Designing an antibody Fv against a DUF433 protein

The target is a DUF433 domain-containing protein from Halobacteria.

Target sequence: MFGNARILLNHLNNKYGIVMVRVVETEGVLGGKPRIKGTRVSAEQVYEMYRQKDMSPTEIAEILPSVDLEGVESAIMYEQSC

Starting Fv, with its heavy chain (HC) and light chain (LC) each numbered sequentially: VH: QVQLQESGAELVRPGASVKLSCKASGYDIDSLLMNWVKQRPGQGLEWIGNINLTNGKTNYNQKFKDKATLTVDKSSNTAYIQLSSPTSEDSAVYYCTRDNNYLDYWGQGTTLTVSA VL: DIQLTQSPALMSASPGEKVTMTCSASSSVFYVYWYQQKPRSSPKPWIYLTSNLVSGVPARFSGSGSGTSYSLTISSMEAEDAATYYCQQVSGYRWTFGGGTKLELK

Folding the sequences together gives this model.
């Protein structure tokens, strides 16, 4: 069971590695919360917009235009993998 | 340490084209939209448009489409706004402000005065 | 384009008084943002995504609303809160601001 989860996580990291590189944690920025690199947009914020406001990734990018669609997708995938 | 340094106050004659600048510095600025906002004396904020500092793509408020031209010099991280055929209606403070979840940093503003 | 109408344009409040100002959108938006501006100063971000306080904003401020109707509330007026407040929205890569509500200390 644990080995299968590691194999899946490795495949997800490999497949989405470039995408997940867009999410960083920095002490002193948003209390260290995972965020989209270069912004003050937390991955949690994007996921709330996606799930609680039922916004598409495209709609989110249009409201957060300094974060491109790949950054939005990165944040969603990061939160889904937690 | 993020800073938006705008060019100094300008006094121009009507019709004399003018170009204002906004130099961005600090970490994590390579994927930023830079917005320009106009504020006439004693009046509210008007969004002029924005430019992507990485690729130079622009979005304009339709009201300003024939008045303002936004450009960027990527090598110096400097955004520009050029105002064509200025009139007294263009006398205002012009702010650059970056979009980062919200308009998080604002330049100090450049006062443009178009003399009579 | 979506138009934002702020009401009232001008108001005053005594220290300790509850203050509420409104921002109405011409069509539904997902979020509204608020900016504070004092004379001879650049605007400051104040509230984002309708209800989140920007870091350093006093807890007496709150934002609420949905659809076309949004508000900013100060639970107890302080002298330093005298300023002009602008609401703002973004949709389709276009920003619009409300006309502002000027709040004066009575």

Every structure here, like every gain, loss or tie, comes from computation rather than measurement.

1. What happens when HC I29L is paired with LC Y93S? HC I29 has no steady contact with the target, while LC Y93 rests against target E62 and P65. Result: The variant ranks higher and becomes the template, the design on which further edits are made. HC L29 also lacks steady contact, and LC S93 forms a backbone-to-backbone hydrogen bond with target E62. The smaller residue may let the loop settle closer, though either edit could be responsible.

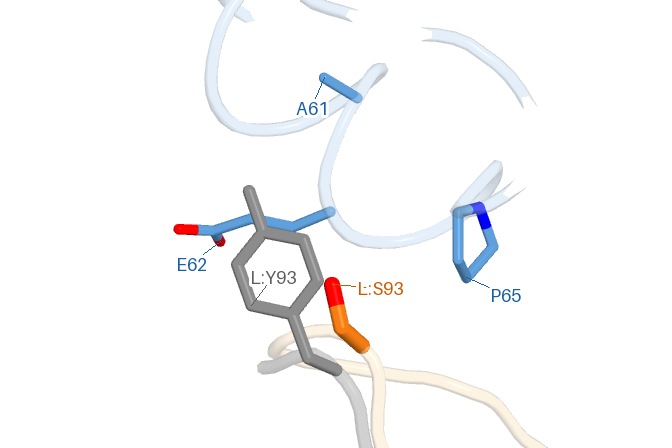
LC Y93S, with the old side chain in gray, the new one in orange, and target A61, E62 and P65 in blue. Each close-up shows one of several predicted models, with close polar atoms joined by dashes; the discussion ignores those that don't recur across predictions.

2. How do HC N101Q and LC G92P fare? HC N101 lies against target V41 and hydrogen-bonds to Q45; LC G92 only grazes target E62. Result: Predicted affinity falls sharply, and the template stays. The variant cannot be placed reliably on the target, so its contacts are unknown. Glutamine may be too long for the site, or proline may distort a loop that glycine leaves flexible.

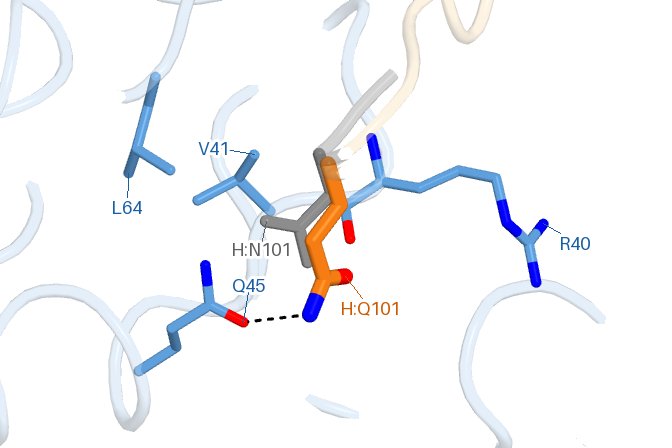
HC N101Q beside target R40, V41, Q45 and L64.

3. What about LC F30Y with LC S93R? The phenylalanine sits against target M55 and E59, and the serine has its backbone bond to target E62. Result: The pair is predicted to boost binding, and both edits enter the template. LC Y30 keeps target M55 and hydrogen-bonds to E59. LC R93 retains the backbone bond, lies along target E62 and P65, and hydrogen-bonds to the backbone of A61, P65 and V67. Both edits plausibly help, since a hydroxyl suits a carboxylate and arginine suits exposed carbonyls.

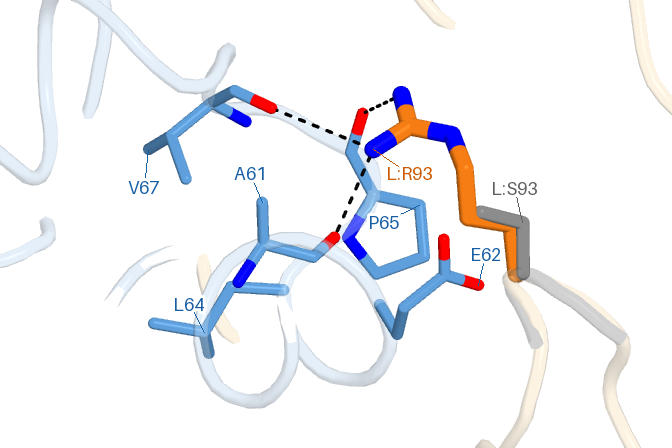
LC S93R with target A61, E62, L64, P65 and V67.

4. Where do HC N101E and LC R93Y lead? The asparagine meets target V41 and Q45, while the arginine bonds to the target backbone around P65. Result: The variant ranks far lower and is set aside. No dependable binding arrangement emerges. Because the starting design accommodates LC Y93, suspicion falls on the glutamate, which adds length and charge and removes the amide's hydrogen-bond donor.

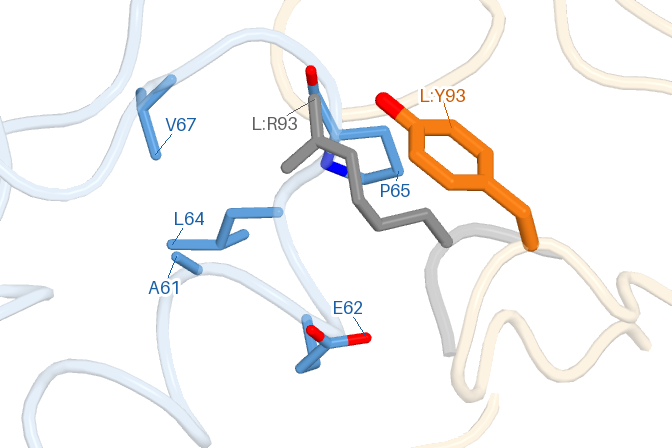
LC R93Y, overlaid on the template's pose, near target A61, E62, P65 and V67.

5. What do LC G92N and LC W95Y do together? The glycine brushes target E62, and the tryptophan leans on target P65. Result: A large predicted gain makes this the new template. LC N92 still only brushes target E62, and LC Y95 still meets target P65, while HC N101 gains a backbone hydrogen bond to target S66. The local contacts do not explain the gain; the loops may seat differently.

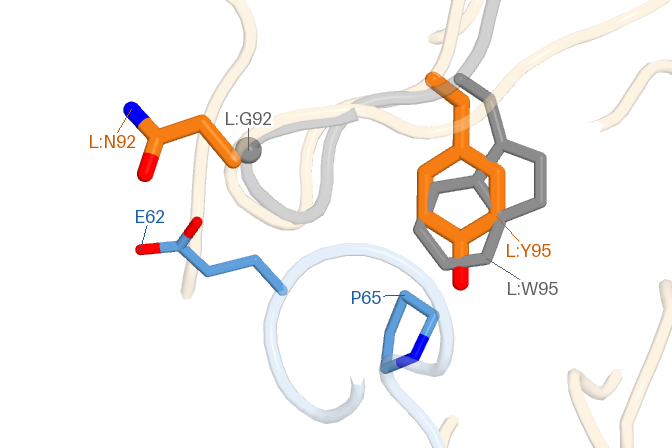
LC W95Y and LC G92N next to target E62 and P65.

6. Does it matter if HC N100D accompanies LC R94L? HC N100 lies against target T39 and R40 and hydrogen-bonds to the R40 backbone; LC R94 makes no lasting contact. Result: Predicted affinity is about unchanged, and the template is kept. HC D100 reproduces the old contacts, probably because its shape is so similar. Elsewhere, the template's salt bridge from HC D28 to target R40 disappears, as does the packing of LC L49 against target M49, suggesting neither is indispensable.

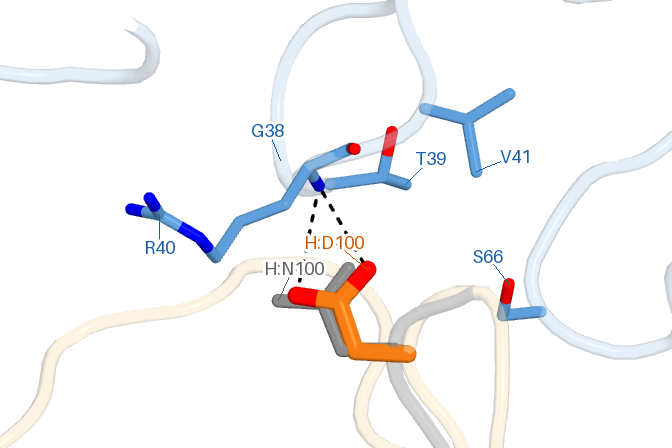
HC N100D among target G38, T39, R40, V41 and S66.

7. What follows from HC L33S and LC Y31N? The leucine touches target P65, and the tyrosine nestles against target M49, K53 and I63. Result: The edits are predicted to diminish binding greatly and are dropped. The modelled complex is too uncertain to show contacts. Both edits trade a sizeable packing surface for a small polar group, which probably leaves nonpolar parts of the target uncovered.

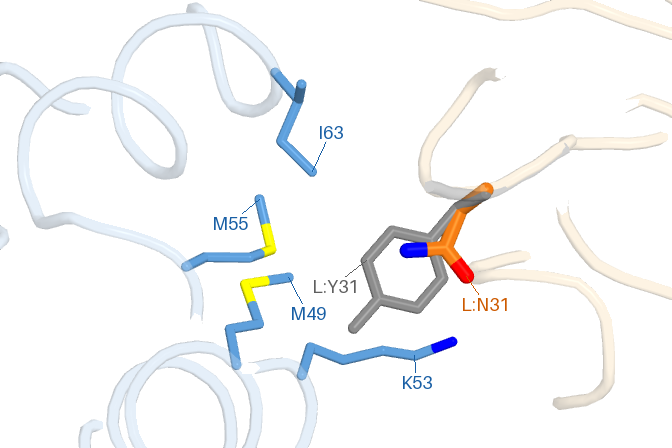
LC Y31N, overlaid on the template's pose, with target M49, K53, M55 and I63.

8. How does the design respond to HC D30Q with LC R93N? HC D30 forms a salt bridge with target R35 and touches G38; LC R93 bonds to the backbone of target A61, E62, P65 and V67. Result: The predicted loss is large, so the template stands. HC Q30 merely skims target G38, and LC N93 keeps only the backbone bond to target E62. LC N92 gains a similar bond, but HC D28 loses its salt bridge. Lost polar contacts at either edited site could account for the fall.

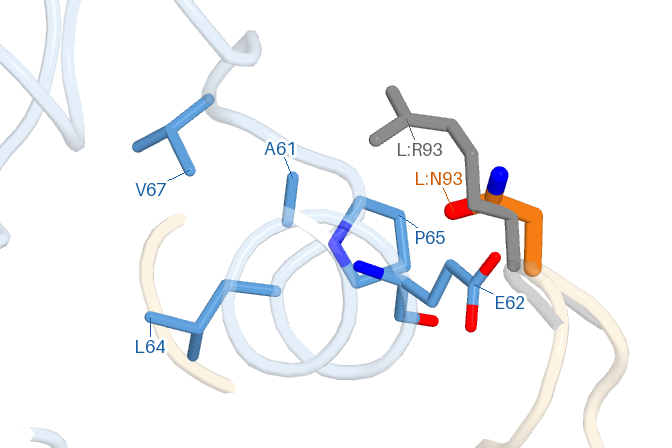
LC R93N facing target A61, E62, L64, P65 and V67.

9. And if LC R93N comes with HC N100Q instead? The arginine starts with the same backbone bonds, and HC N100 with its hold on target T39 and R40. Result: The variant ranks about level with the template and is not adopted. HC Q100 keeps both partners and adds a hydrogen bond to the target G38 backbone. LC N92 and N93 bond to the target E62 backbone, while HC N101 loses its bond to target S66. This points to HC D30Q as the main cost in variant 8, unless HC Q100 is compensating here for the missing arginine.

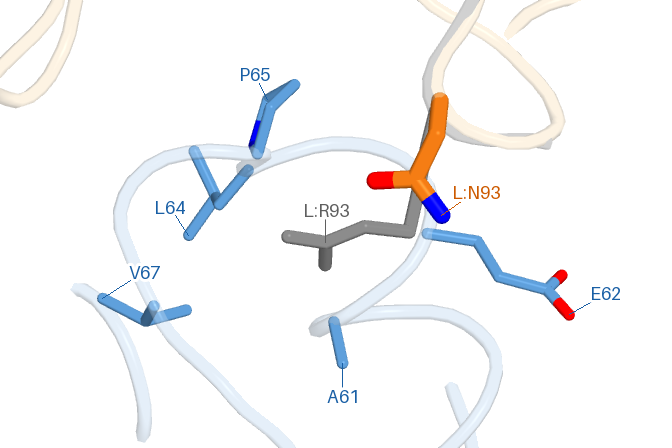
LC R93N in this variant, with target A61, E62, P65 and V67.

10. What comes of the neighbouring edits LC S91Y and LC N92Y? Both old residues make only glancing contact with target E62. Result: Predicted affinity drops steeply, and neither edit is kept. Both tyrosine residues press against and hydrogen-bond to target E62, and LC Y91 also reaches target I63. However, LC V90 loses target I63, LC R93 loses target A61, and HC D28 loses target R40. The rings may gain their contacts by displacing more useful ones.

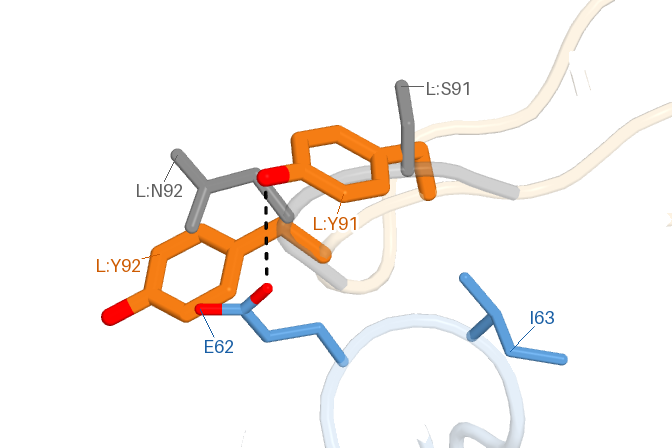
LC S91Y and LC N92Y beside target E62 and I63.

11. How about HC L33I with HC N101Y? The leucine rests on target P65; the asparagine engages target V41, Q45 and S66. Result: This variant ranks well below the template and is discarded. HC I33 scarcely reaches target P65 and S66. HC Y101 lies against target V41 and Q45, but the hydrogen bonds to Q45 and S66 are gone. Together with variants 2 and 4, this suggests the site favors a short amide, though looser packing at HC 33 may contribute.

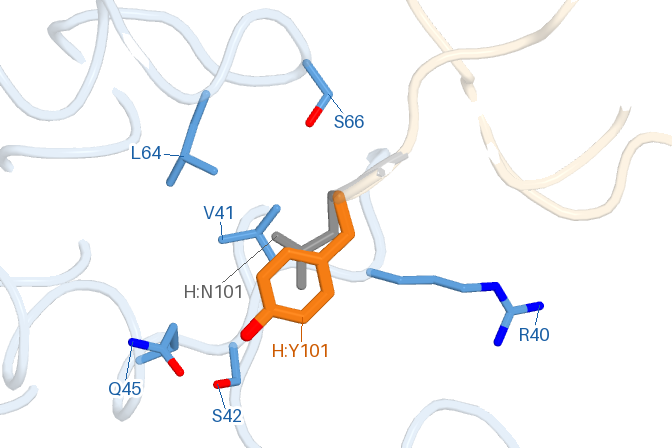
HC N101Y amid target R40, V41, S42, Q45, L64 and S66.

12. What is the effect of HC N100I plus LC Y31D? HC N100 contacts target T39 and R40, and LC Y31 covers target M49, K53 and I63. Result: A heavy predicted loss leaves the template in place. HC I100 retains its packing and a backbone bond, and LC D31 forms a salt bridge with target K53. Contacts from HC D28, HC N101 and LC L49 are lost. The new charge pair probably cannot replace an aromatic ring on this largely nonpolar patch, although the isoleucine may share the blame.

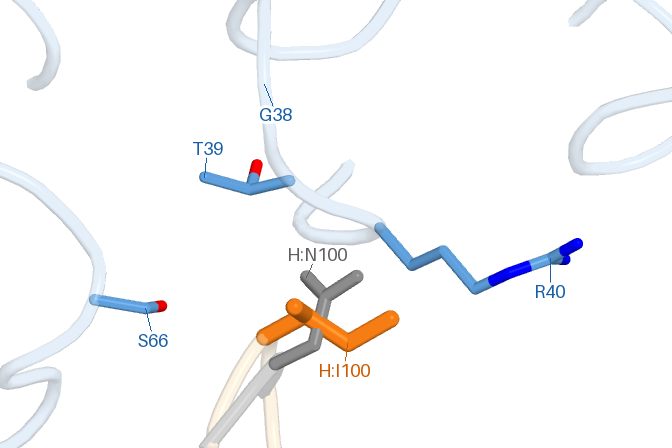
HC N100I near target G38, T39, R40 and S66.

13. What happens with LC Y30F and LC Y33P? LC Y30 lies against target M55 and E59, hydrogen-bonding to the latter; LC Y33 just grazes target I63 and L64. Result: The pair is predicted to diminish binding markedly and is not carried forward. No trustworthy placement is found. Earlier designs accommodate LC F30, so the likelier cause is proline, which removes a ring and a backbone hydrogen-bond donor and may disturb the antibody's own fold.

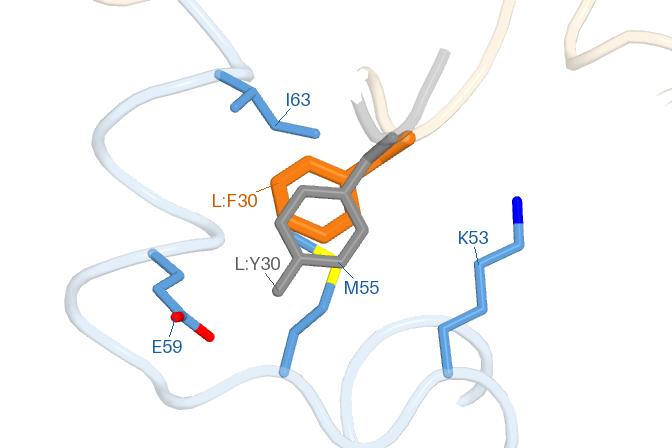
LC Y30F with target K53, M55, E59 and I63.

14. Where does HC N100M with LC Y31H rank? Again, the asparagine holds target T39 and R40, and the tyrosine spans target M49, K53 and I63. Result: It ranks much lower, and the template is unchanged. HC M100 keeps only packing against target R40, LC H31 hardly reaches target I63, and the same outlying contacts vanish as in variant 12. Neither edit is isolated, but histidine may be too small and polar to fill the tyrosine's role.

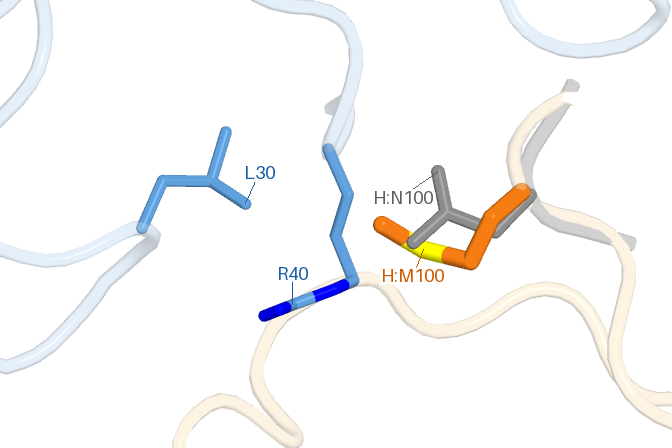
HC N100M, with the template overlaid on the variant's pose, near target L30 and R40.

15. What do LC L49A and LC N92D bring? The leucine sits against target Q45 and M49, while the asparagine lightly touches target E62. Result: Predicted affinity falls, so both edits are left behind. LC A49 has no steady contact, and LC D92 puts a negative charge near target E62. Lost packing and charge repulsion are both plausible causes.

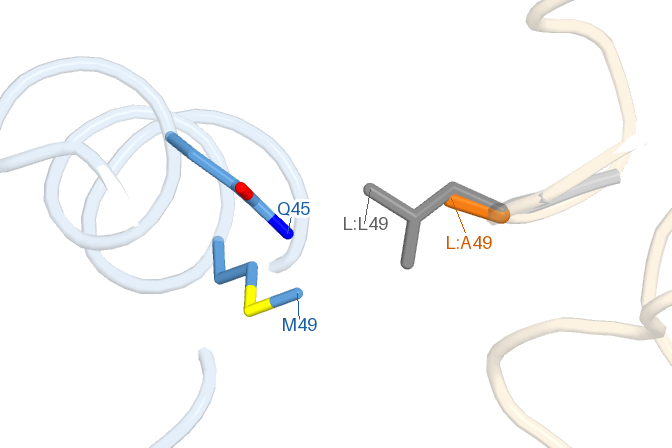
LC L49A opposite target Q45 and M49.

16. How do HC D28E and HC N100Y play out? The aspartate forms a salt bridge with target R40, and the asparagine touches target T39 and R40 and bonds to the R40 backbone. Result: The predicted loss is substantial, and the template holds. HC E28 keeps the salt bridge, while HC Y100 keeps both partners and adds target G38. HC N101 loses its bond to target S66, but that also happens in variant 9 without net cost. The contacts leave this outcome unexplained.

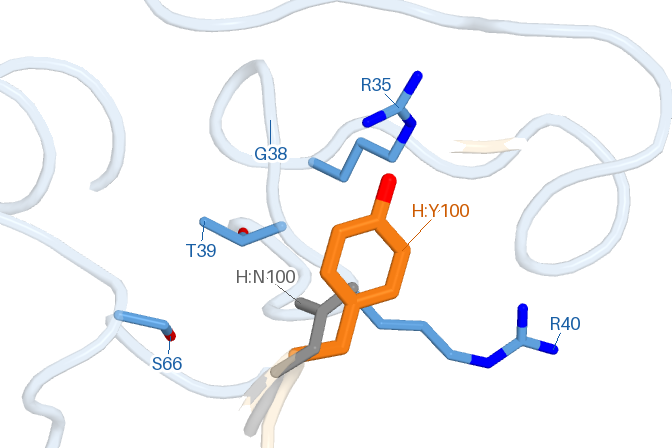
HC N100Y alongside target R35, G38, T39, R40 and S66.

The best design is variant 5, which ranks far higher than the start and has a confidently predicted interface. It carries HC I29L and LC F30Y, G92N, Y93R (by way of serine) and W95Y.

Final sequence: VH: QVQLQESGAELVRPGASVKLSCKASGYDLDSLLMNWVKQRPGQGLEWIGNINLTNGKTNYNQKFKDKATLTVDKSSNTAYIQLSSPTSEDSAVYYCTRDNNYLDYWGQGTTLTVSA VL: DIQLTQSPALMSASPGEKVTMTCSASSSVYYVYWYQQKPRSSPKPWIYLTSNLVSGVPARFSGSGSGTSYSLTISSMEAEDAATYYCQQVSNRRYTFGGGTKLELK

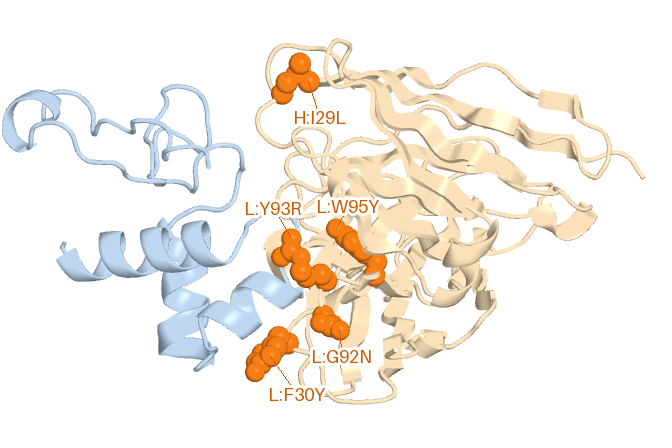
The whole final complex, with the target in pale blue, the binder in pale orange, and side chains that differ from the start as orange spheres.

What, then, does this target want? Because edits come in pairs, preferences at single positions remain inferences. Against the target's helices, the predictions favor broad packing surfaces: tyrosine at LC 31 for target M49, K53 and I63, tyrosine at LC 30 for target M55 and E59, and leucine at LC 49 for target Q45 and M49. Around target P65, they favor nonpolar or aromatic contact from HC L33, LC V90 and LC Y95. Arginine at LC 93 suits the nearby target backbone, though asparagine is tolerated in one pairing.

From target R35 to Q45, the predictions favor compact polar residues: aspartates at HC 30 and HC 28 facing target R35 and R40, asparagine at HC 101 for target Q45, and asparagine, aspartate or glutamine at HC 100. They weigh against hydrophobic residues at HC 100, longer side chains at HC 101, smaller polar ones at LC 31, prolines at LC 33 or 92, paired bulky rings at LC 91 and 92, and a negative charge beside target E62.